Designing a minibinder against a Fulvimarina DUF3072 protein

The target was a DUF3072 domain-containing protein from Fulvimarina, possibly just one domain of it. Its site combined a helical face with a loop near the N-terminus. All structures and binding outcomes here were predicted, not measured.

Target sequence: MSQTTRFDHPEHGSYDSPAAVAADEKLSTEDKKTLLQEWKQSLEHVLVNDPHASDAKTTRDEIDRAEMTL

Starting binder, 94 residues: GIEIKIDYTKLNSKKGKYYLIQVDLDKKIKIDEKKMKKELKKFLRKKGFSDNPGINFYGNIIIIMMKERKFDPKKIEKILKLLKKEIIKILEKQ

Co-folded model of the target and the binder:
Amino acid sequence: MSQTTRFDHPEHGSYDSPAAVAADEKLSTEDKKTLLQEWKQSLEHVLVNDPHASDAKTTRDEIDRAEMTL
Amino acid sequence: GIEIKIDYTKLNSKKGKYYLIQVDLDKKIKIDEKKMKKELKKFLRKKGFSDNPGINFYGNIIIIMMKERKFDPKKIEKILKLLKKEIIKILEKQ
Repeated sequence: MSQTTRFDHPEHGSYDSPAAVAADEKLSTEDKKTLLQEWKQSLEHVLVNDPHASDAKTTRDEIDRAEMTL
Repeated sequence: GIEIKIDYTKLNSKKGKYYLIQVDLDKKIKIDEKKMKKELKKFLRKKGFSDNPGINFYGNIIIIMMKERKFDPKKIEKILKLLKKEIIKILEKQ
């Protein structure tokens, strides 16, 4: 079964969702914000090259919502 | 053959500096994400480019996130060339 991680970070490991980043008690609030911003920056790069990449747009929206909880 | 576009940009955050390598495949190509992630991590570790690269997928786009070691424009260009060849090899096997 190919349930893949939605964000694989070289230092923080894998997260199933932006909400999972926000809920990670091992991260300080600053680290949560930094990780979400890094993820969002990677999506913005994708969207510059393909503005209609729906997976990237959906994930960006989820990141925005997760940031609001911090 | 298999058409691949590859480039990179830098990501600077409060906690780290990273290369973001973007690989754009022809939209007709279906990526076996689990196999591709496994093989790319093995390749990057074997070559000493990154001990723990982050490998993420957005349809026909692969984003490889790895810590910036030392800025050297010629070194990153060699990494991109080797990655392009390895990705083609992996795709030919799936």

Each step mutated the incumbent, the best binder so far. Mutated residues were always the binder's, and the partners they touched were the target's.

Step 1. L11E replaced a strand leucine that packed on target Glu38 and Gln41. Introduced into the incumbent, it produced a predicted loss in binding. The glutamate only grazed Gln41, so in this background the lost packing probably went uncompensated.

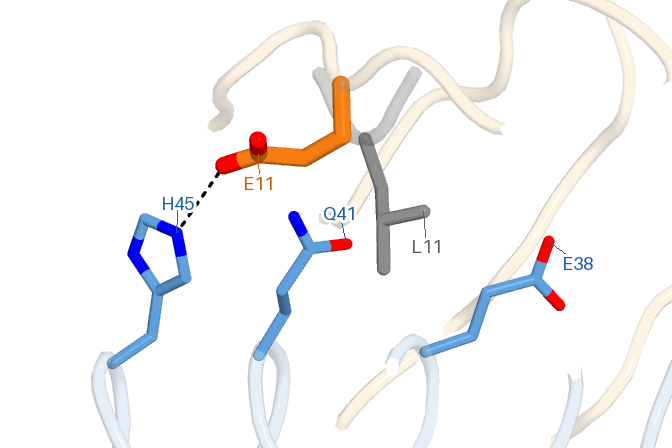
L11E near target Glu38, Gln41 and His45, with the old side chain gray, the new one orange and target residues blue. Only one of the repeated predictions is pictured each time, with dashes for its possible hydrogen bonds; the text goes by what most predictions agree on, which may be fewer bonds.

Step 2. E33L changed a helix residue with no stable contact. Carrying it, the binder was expected to attach about as firmly. The leucine reached target Thr4, apparently too peripheral a contact to matter, and was not kept.

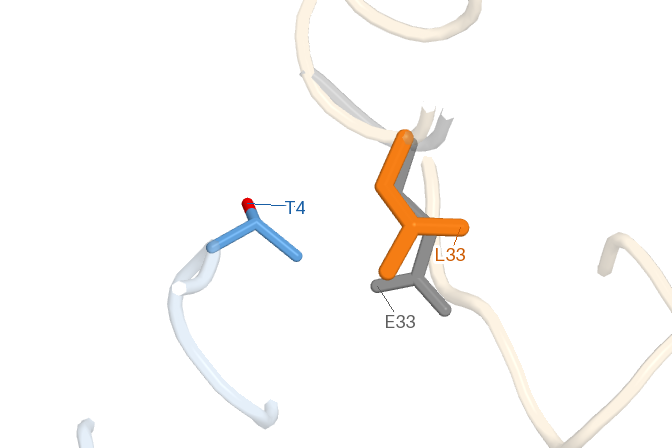
E33L beside target Thr4.

Step 3. In K14H+I55N+M65F, Lys14 had brushed target Glu30 and Thr34, Ile55 had bonded through its backbone to Asp8, and Met65 had packed on His9, Pro10 and Glu38. Given these mutations, the model expected diminished binding. The backbone bond survived and Phe65 added Phe7 and Ser42, but binder Lys41 lost its salt bridge to Asp8, which may have outweighed the extra packing.

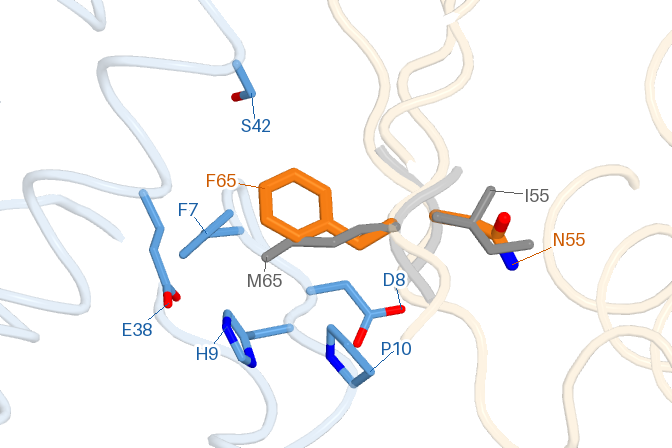
M65F and I55N with target Phe7, Asp8, His9, Pro10, Glu38 and Ser42.

Step 4. L11K+S13V+K27Y altered Leu11, packed on target Glu38 and Gln41; Ser13, hydrogen-bonded to Glu38; and Lys27, paired with Asp50. Set against the incumbent, its predicted binding was far inferior. Lys11 barely reached Gln41, Val13 packed on Glu38 without bonding, and Tyr27 had no lasting partner. The losses probably added up.

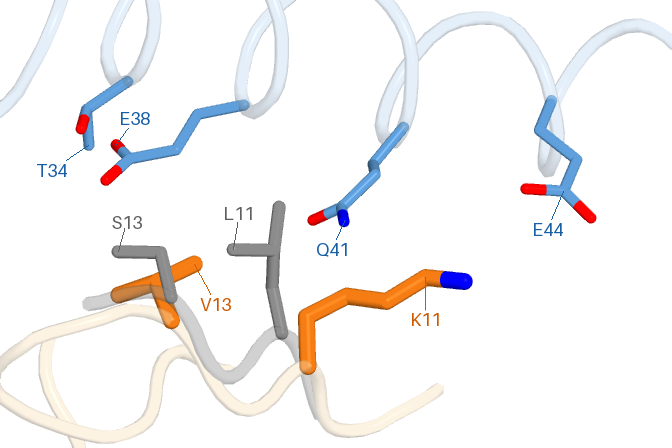
S13V and L11K near target Glu38 and Gln41.

Step 5. K34G+K41E+N56E changed the noncontacting Lys34, the Lys41 that paired with target Asp8, and Asn56, which packed on Phe7 and Asp8 and bonded to the latter's backbone. The prediction was that the binder might well bind much less avidly. Glu56 kept the hydrogen bond, but Glu41 set a negative charge beside Asp8. Repulsion plausibly contributed, and glycine may have weakened the helix.

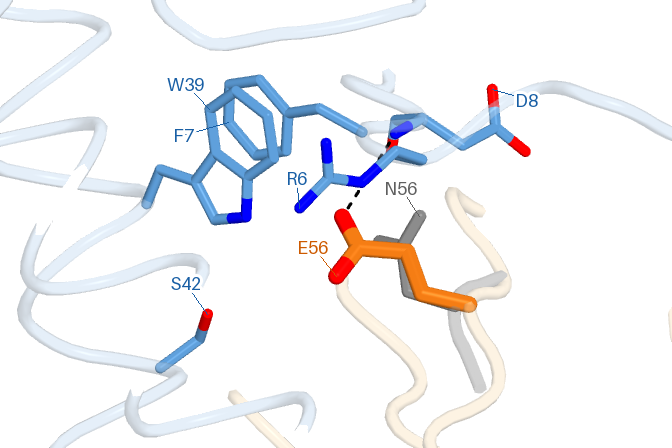
N56E with target Arg6, Phe7 and Asp8.

Step 6. D24V replaced a strand aspartate that grazed target Asn49. It produced a predicted gain in binding and entered the incumbent. Val24 made no persistent contact, but binder Gln22 gained packing on Asn49 and a hydrogen bond to the His45 backbone. The benefit seemed indirect, perhaps because valine suits a strand better.

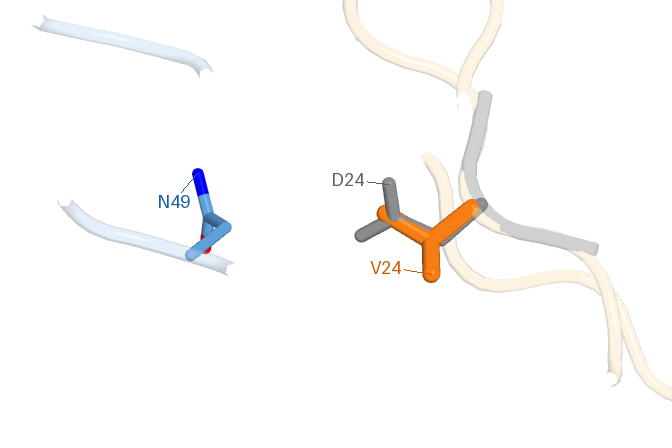
D24V beside target Asn49.

Step 7. N56W put a large ring in place of the asparagine lying against target Phe7 and Asp8. Carrying it, the binder was predicted to attach with roughly equal firmness, so the incumbent stayed. Trp56 retained that packing and bonded to the Arg6 backbone instead. Binder Lys15 and Met65 lost packing, possibly offsetting any gain.

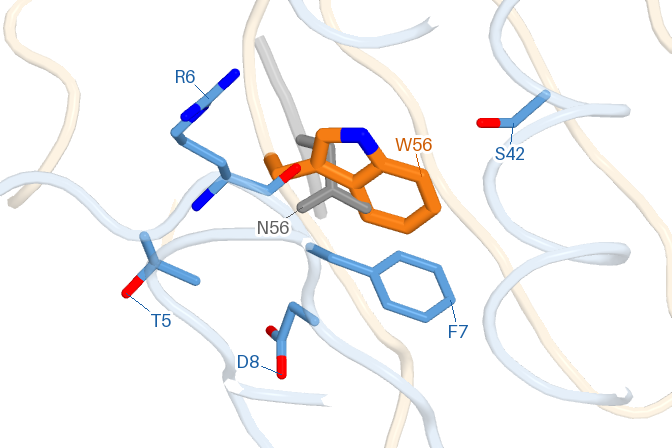
N56W with target Arg6, Phe7 and Asp8.

Step 8. In N12E+Q22D+I88L, Asn12 had skimmed target Gln41, Gln22 had bonded to and packed on His45 and Asn49, and Ile88 had made no steady contact. The model expected improved binding, and all three were kept. Asp22 still bonded to His45, a reasonable partner for a carboxylate, and binder Ile61 gained Asn49. Other contacts vanished, however, so the interface did not clearly explain the gain.

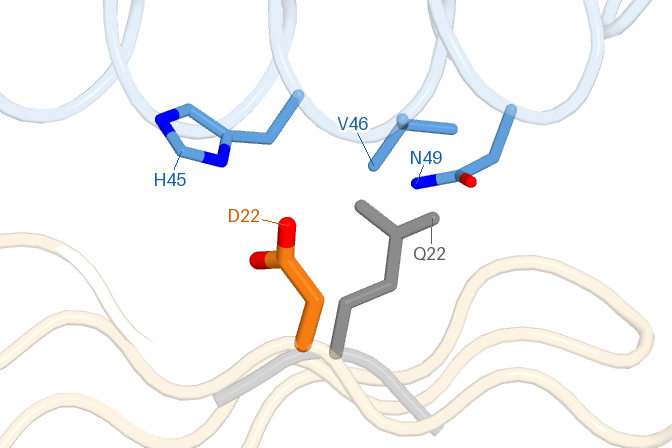
Q22D with target His45, Val46 and Asn49.

Step 9. L11E+K15S+R69K changed Leu11, packed on target Glu38 and Gln41; Lys15, paired with Asp31 and resting on Thr34; and the noncontacting Arg69. Its computed binding was superior, and it became the incumbent. Binder Glu11 and Thr9 now hydrogen-bonded to His45, and Ser15 to Glu38. This network may have compensated for the leucine as L11E alone had not, although no mutation could be credited separately.

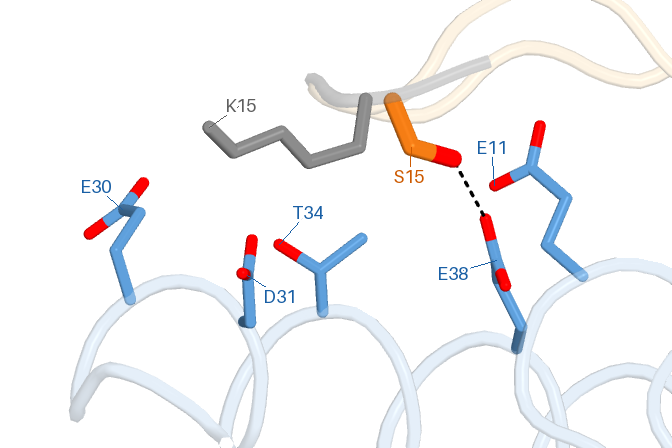
K15S near target Asp31, Thr34 and Glu38.

Step 10. N56D placed a charge on the residue touching target Phe7 and Asp8. By prediction, the binder might well bind just as before, and the incumbent stood. Asp56 kept both the packing and the backbone bond, suggesting that the position tolerated an acid.

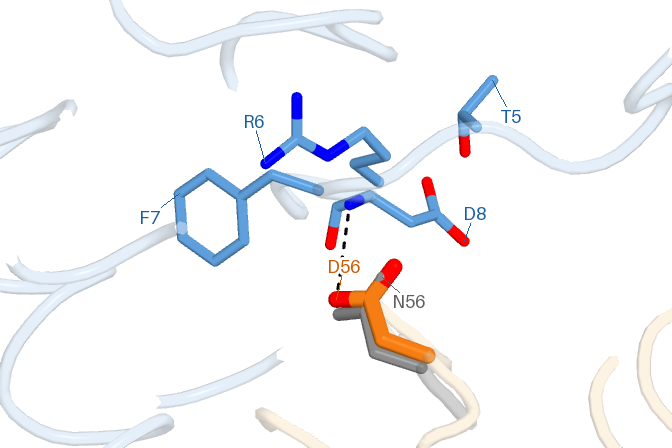
N56D with target Phe7 and Asp8.

Step 11. Y18K+Y58F+I61V altered three strand residues: Tyr18 lay on target Glu38, Tyr58 on Leu43 and Val46, and Ile61 on Asn49. Together they produced a large predicted loss. Lys18 formed a salt bridge with Glu38, Phe58 packed more widely and Val61 moved to Val46. Yet binder Glu11 and Ser13 lost their bonds to His45 and Glu38, which perhaps mattered more.

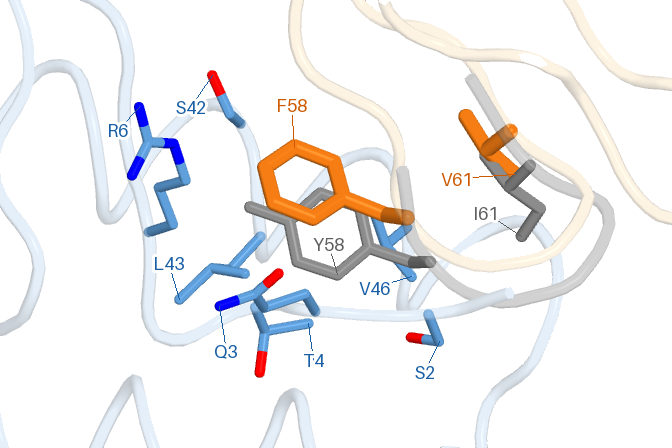
Y58F and I61V near target Thr4, Ser42, Leu43 and Val46.

Step 12. Y18D+E33A+I55T changed Tyr18 on target Glu38, Glu33 at the fringe of Gln3, and Ile55, backbone-bonded to Asp8. The binder was expected to attach far less firmly. Thr55 preserved the bond, but Asp18 faced Glu38 with a like charge, a likely penalty, and the salt bridge from binder Lys41 to Asp8 disappeared.

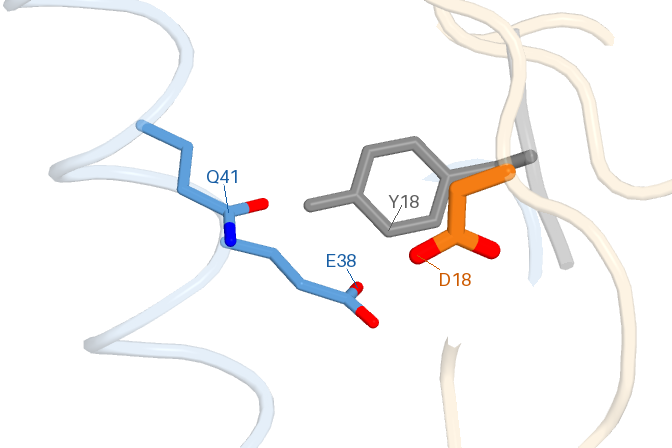
Y18D near target Glu38 and Gln41.

Step 13. In L20M+N56H+I63P, Leu20 had covered target Gln41, Ser42 and His45, Asn56 had engaged Phe7 and Asp8, and Ile63 had touched Val46. The model expected greatly diminished binding. These contacts mostly persisted, though Met20 missed Gln41, and they explained little. Proline, lacking a backbone NH, may have disrupted the binder's sheet.

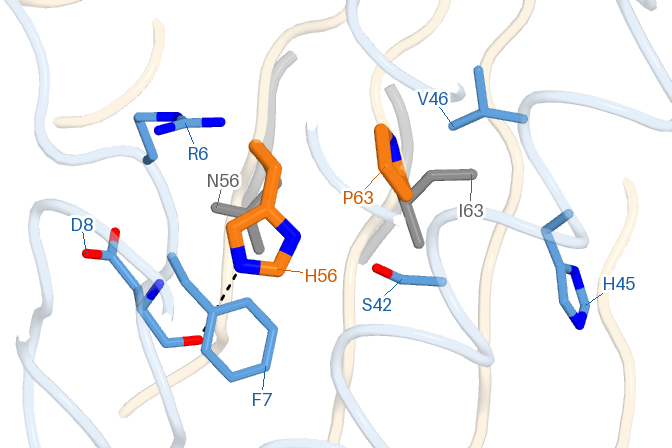
N56H and I63P with target Phe7, Asp8 and Val46.

Step 14. E33P+N52D+F57D replaced Glu33, which brushed target Gln3; Asn52, which packed on Pro10 and bonded to its backbone; and Phe57, which had no stable partner. Predicted binding was far inferior, and the binder could not be placed reliably. Proline in a helix and a charge replacing a strand aromatic could each have harmed the fold.

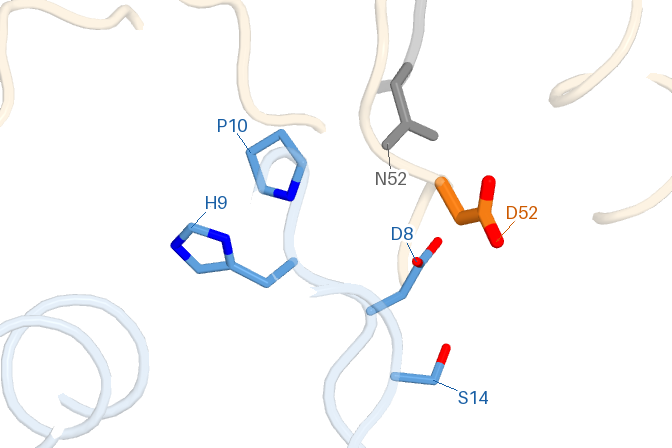
N52D laid onto the earlier design's pose, near target Asp8, His9 and Pro10.

Step 15. L20K+E33Q+N56F changed Leu20 on target Gln41, Ser42 and His45, Glu33 near Gln3, and Asn56 on Phe7 and Asp8. The model suggested less avid binding. Lys20 traded packing for hydrogen bonds to Ser42 and the Glu38 backbone, while Phe56 packed broadly without a hydrogen bond. Binder Thr9 and Glu11 lost their bonds to His45, a possible cause.

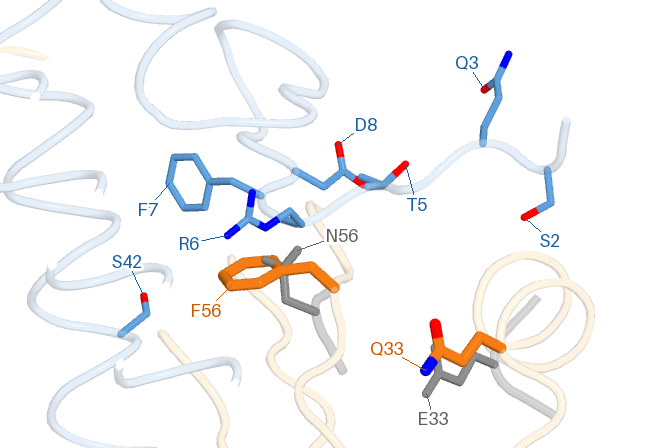
N56F and E33Q near target Gln3, Arg6, Phe7 and Asp8.

Step 16. K27M+Y58F+M65H altered Lys27, paired with target Asp50; Tyr58, on Leu43 and Val46; and Met65, on Pro10 and Glu38. They produced a large predicted loss. Met27 lost the salt bridge, Phe58 added Ser42, and His65 bonded to Ser42. The pose shifted, probably unfavorably, as binder Thr9 left His45 and binder Glu11 approached the like-charged Glu38.

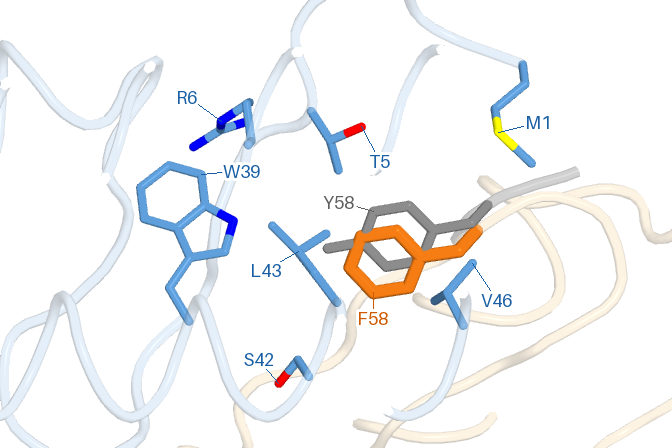
Y58F near target Ser42, Leu43 and Val46.

The best design was the one from step 9, carrying L11E+N12E+K15S+Q22D+D24V+R69K+I88L. It had a confidently modelled interface and far better predicted binding than the start.

Final binder: GIEIKIDYTKEESKSGKYYLIDVVLDKKIKIDEKKMKKELKKFLRKKGFSDNPGINFYGNIIIIMMKEKKFDPKKIEKILKLLKKEILKILEKQ

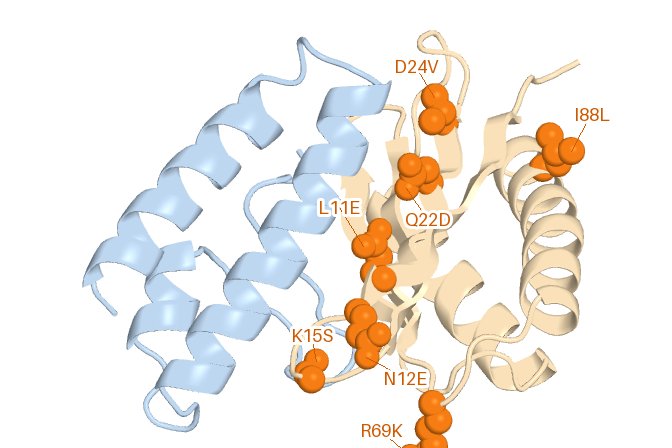
The final complex, with the target pale blue, the binder pale orange and side chains differing from the start as orange spheres.

Along the target's helical face, the predictions favored hydrogen-bonding groups around His45, supplied by binder Thr9, Glu11 and Asp22, and small hydroxyls for Glu38, supplied by Ser13 and Ser15. Binder Tyr18, Leu20, Tyr58, Ile61, Ile63 and Met65 provided aromatic and nonpolar packing, with valine preferred to aspartate at position 24. Binder lysines 14, 27 and 67 met target Glu30, Asp50 and Glu38, and lysines 37 and 41 met Asp8. The target's loop was also held through hydrogen bonds from binder positions 52, 55 and 56, the last accepting asparagine, aspartate or tryptophan about equally.

The predictions argued against acids at binder positions 18 and 41, prolines within strands or helices, and trading the His45 network for added packing elsewhere. Those warnings came from combined mutations, so individual blame remained uncertain.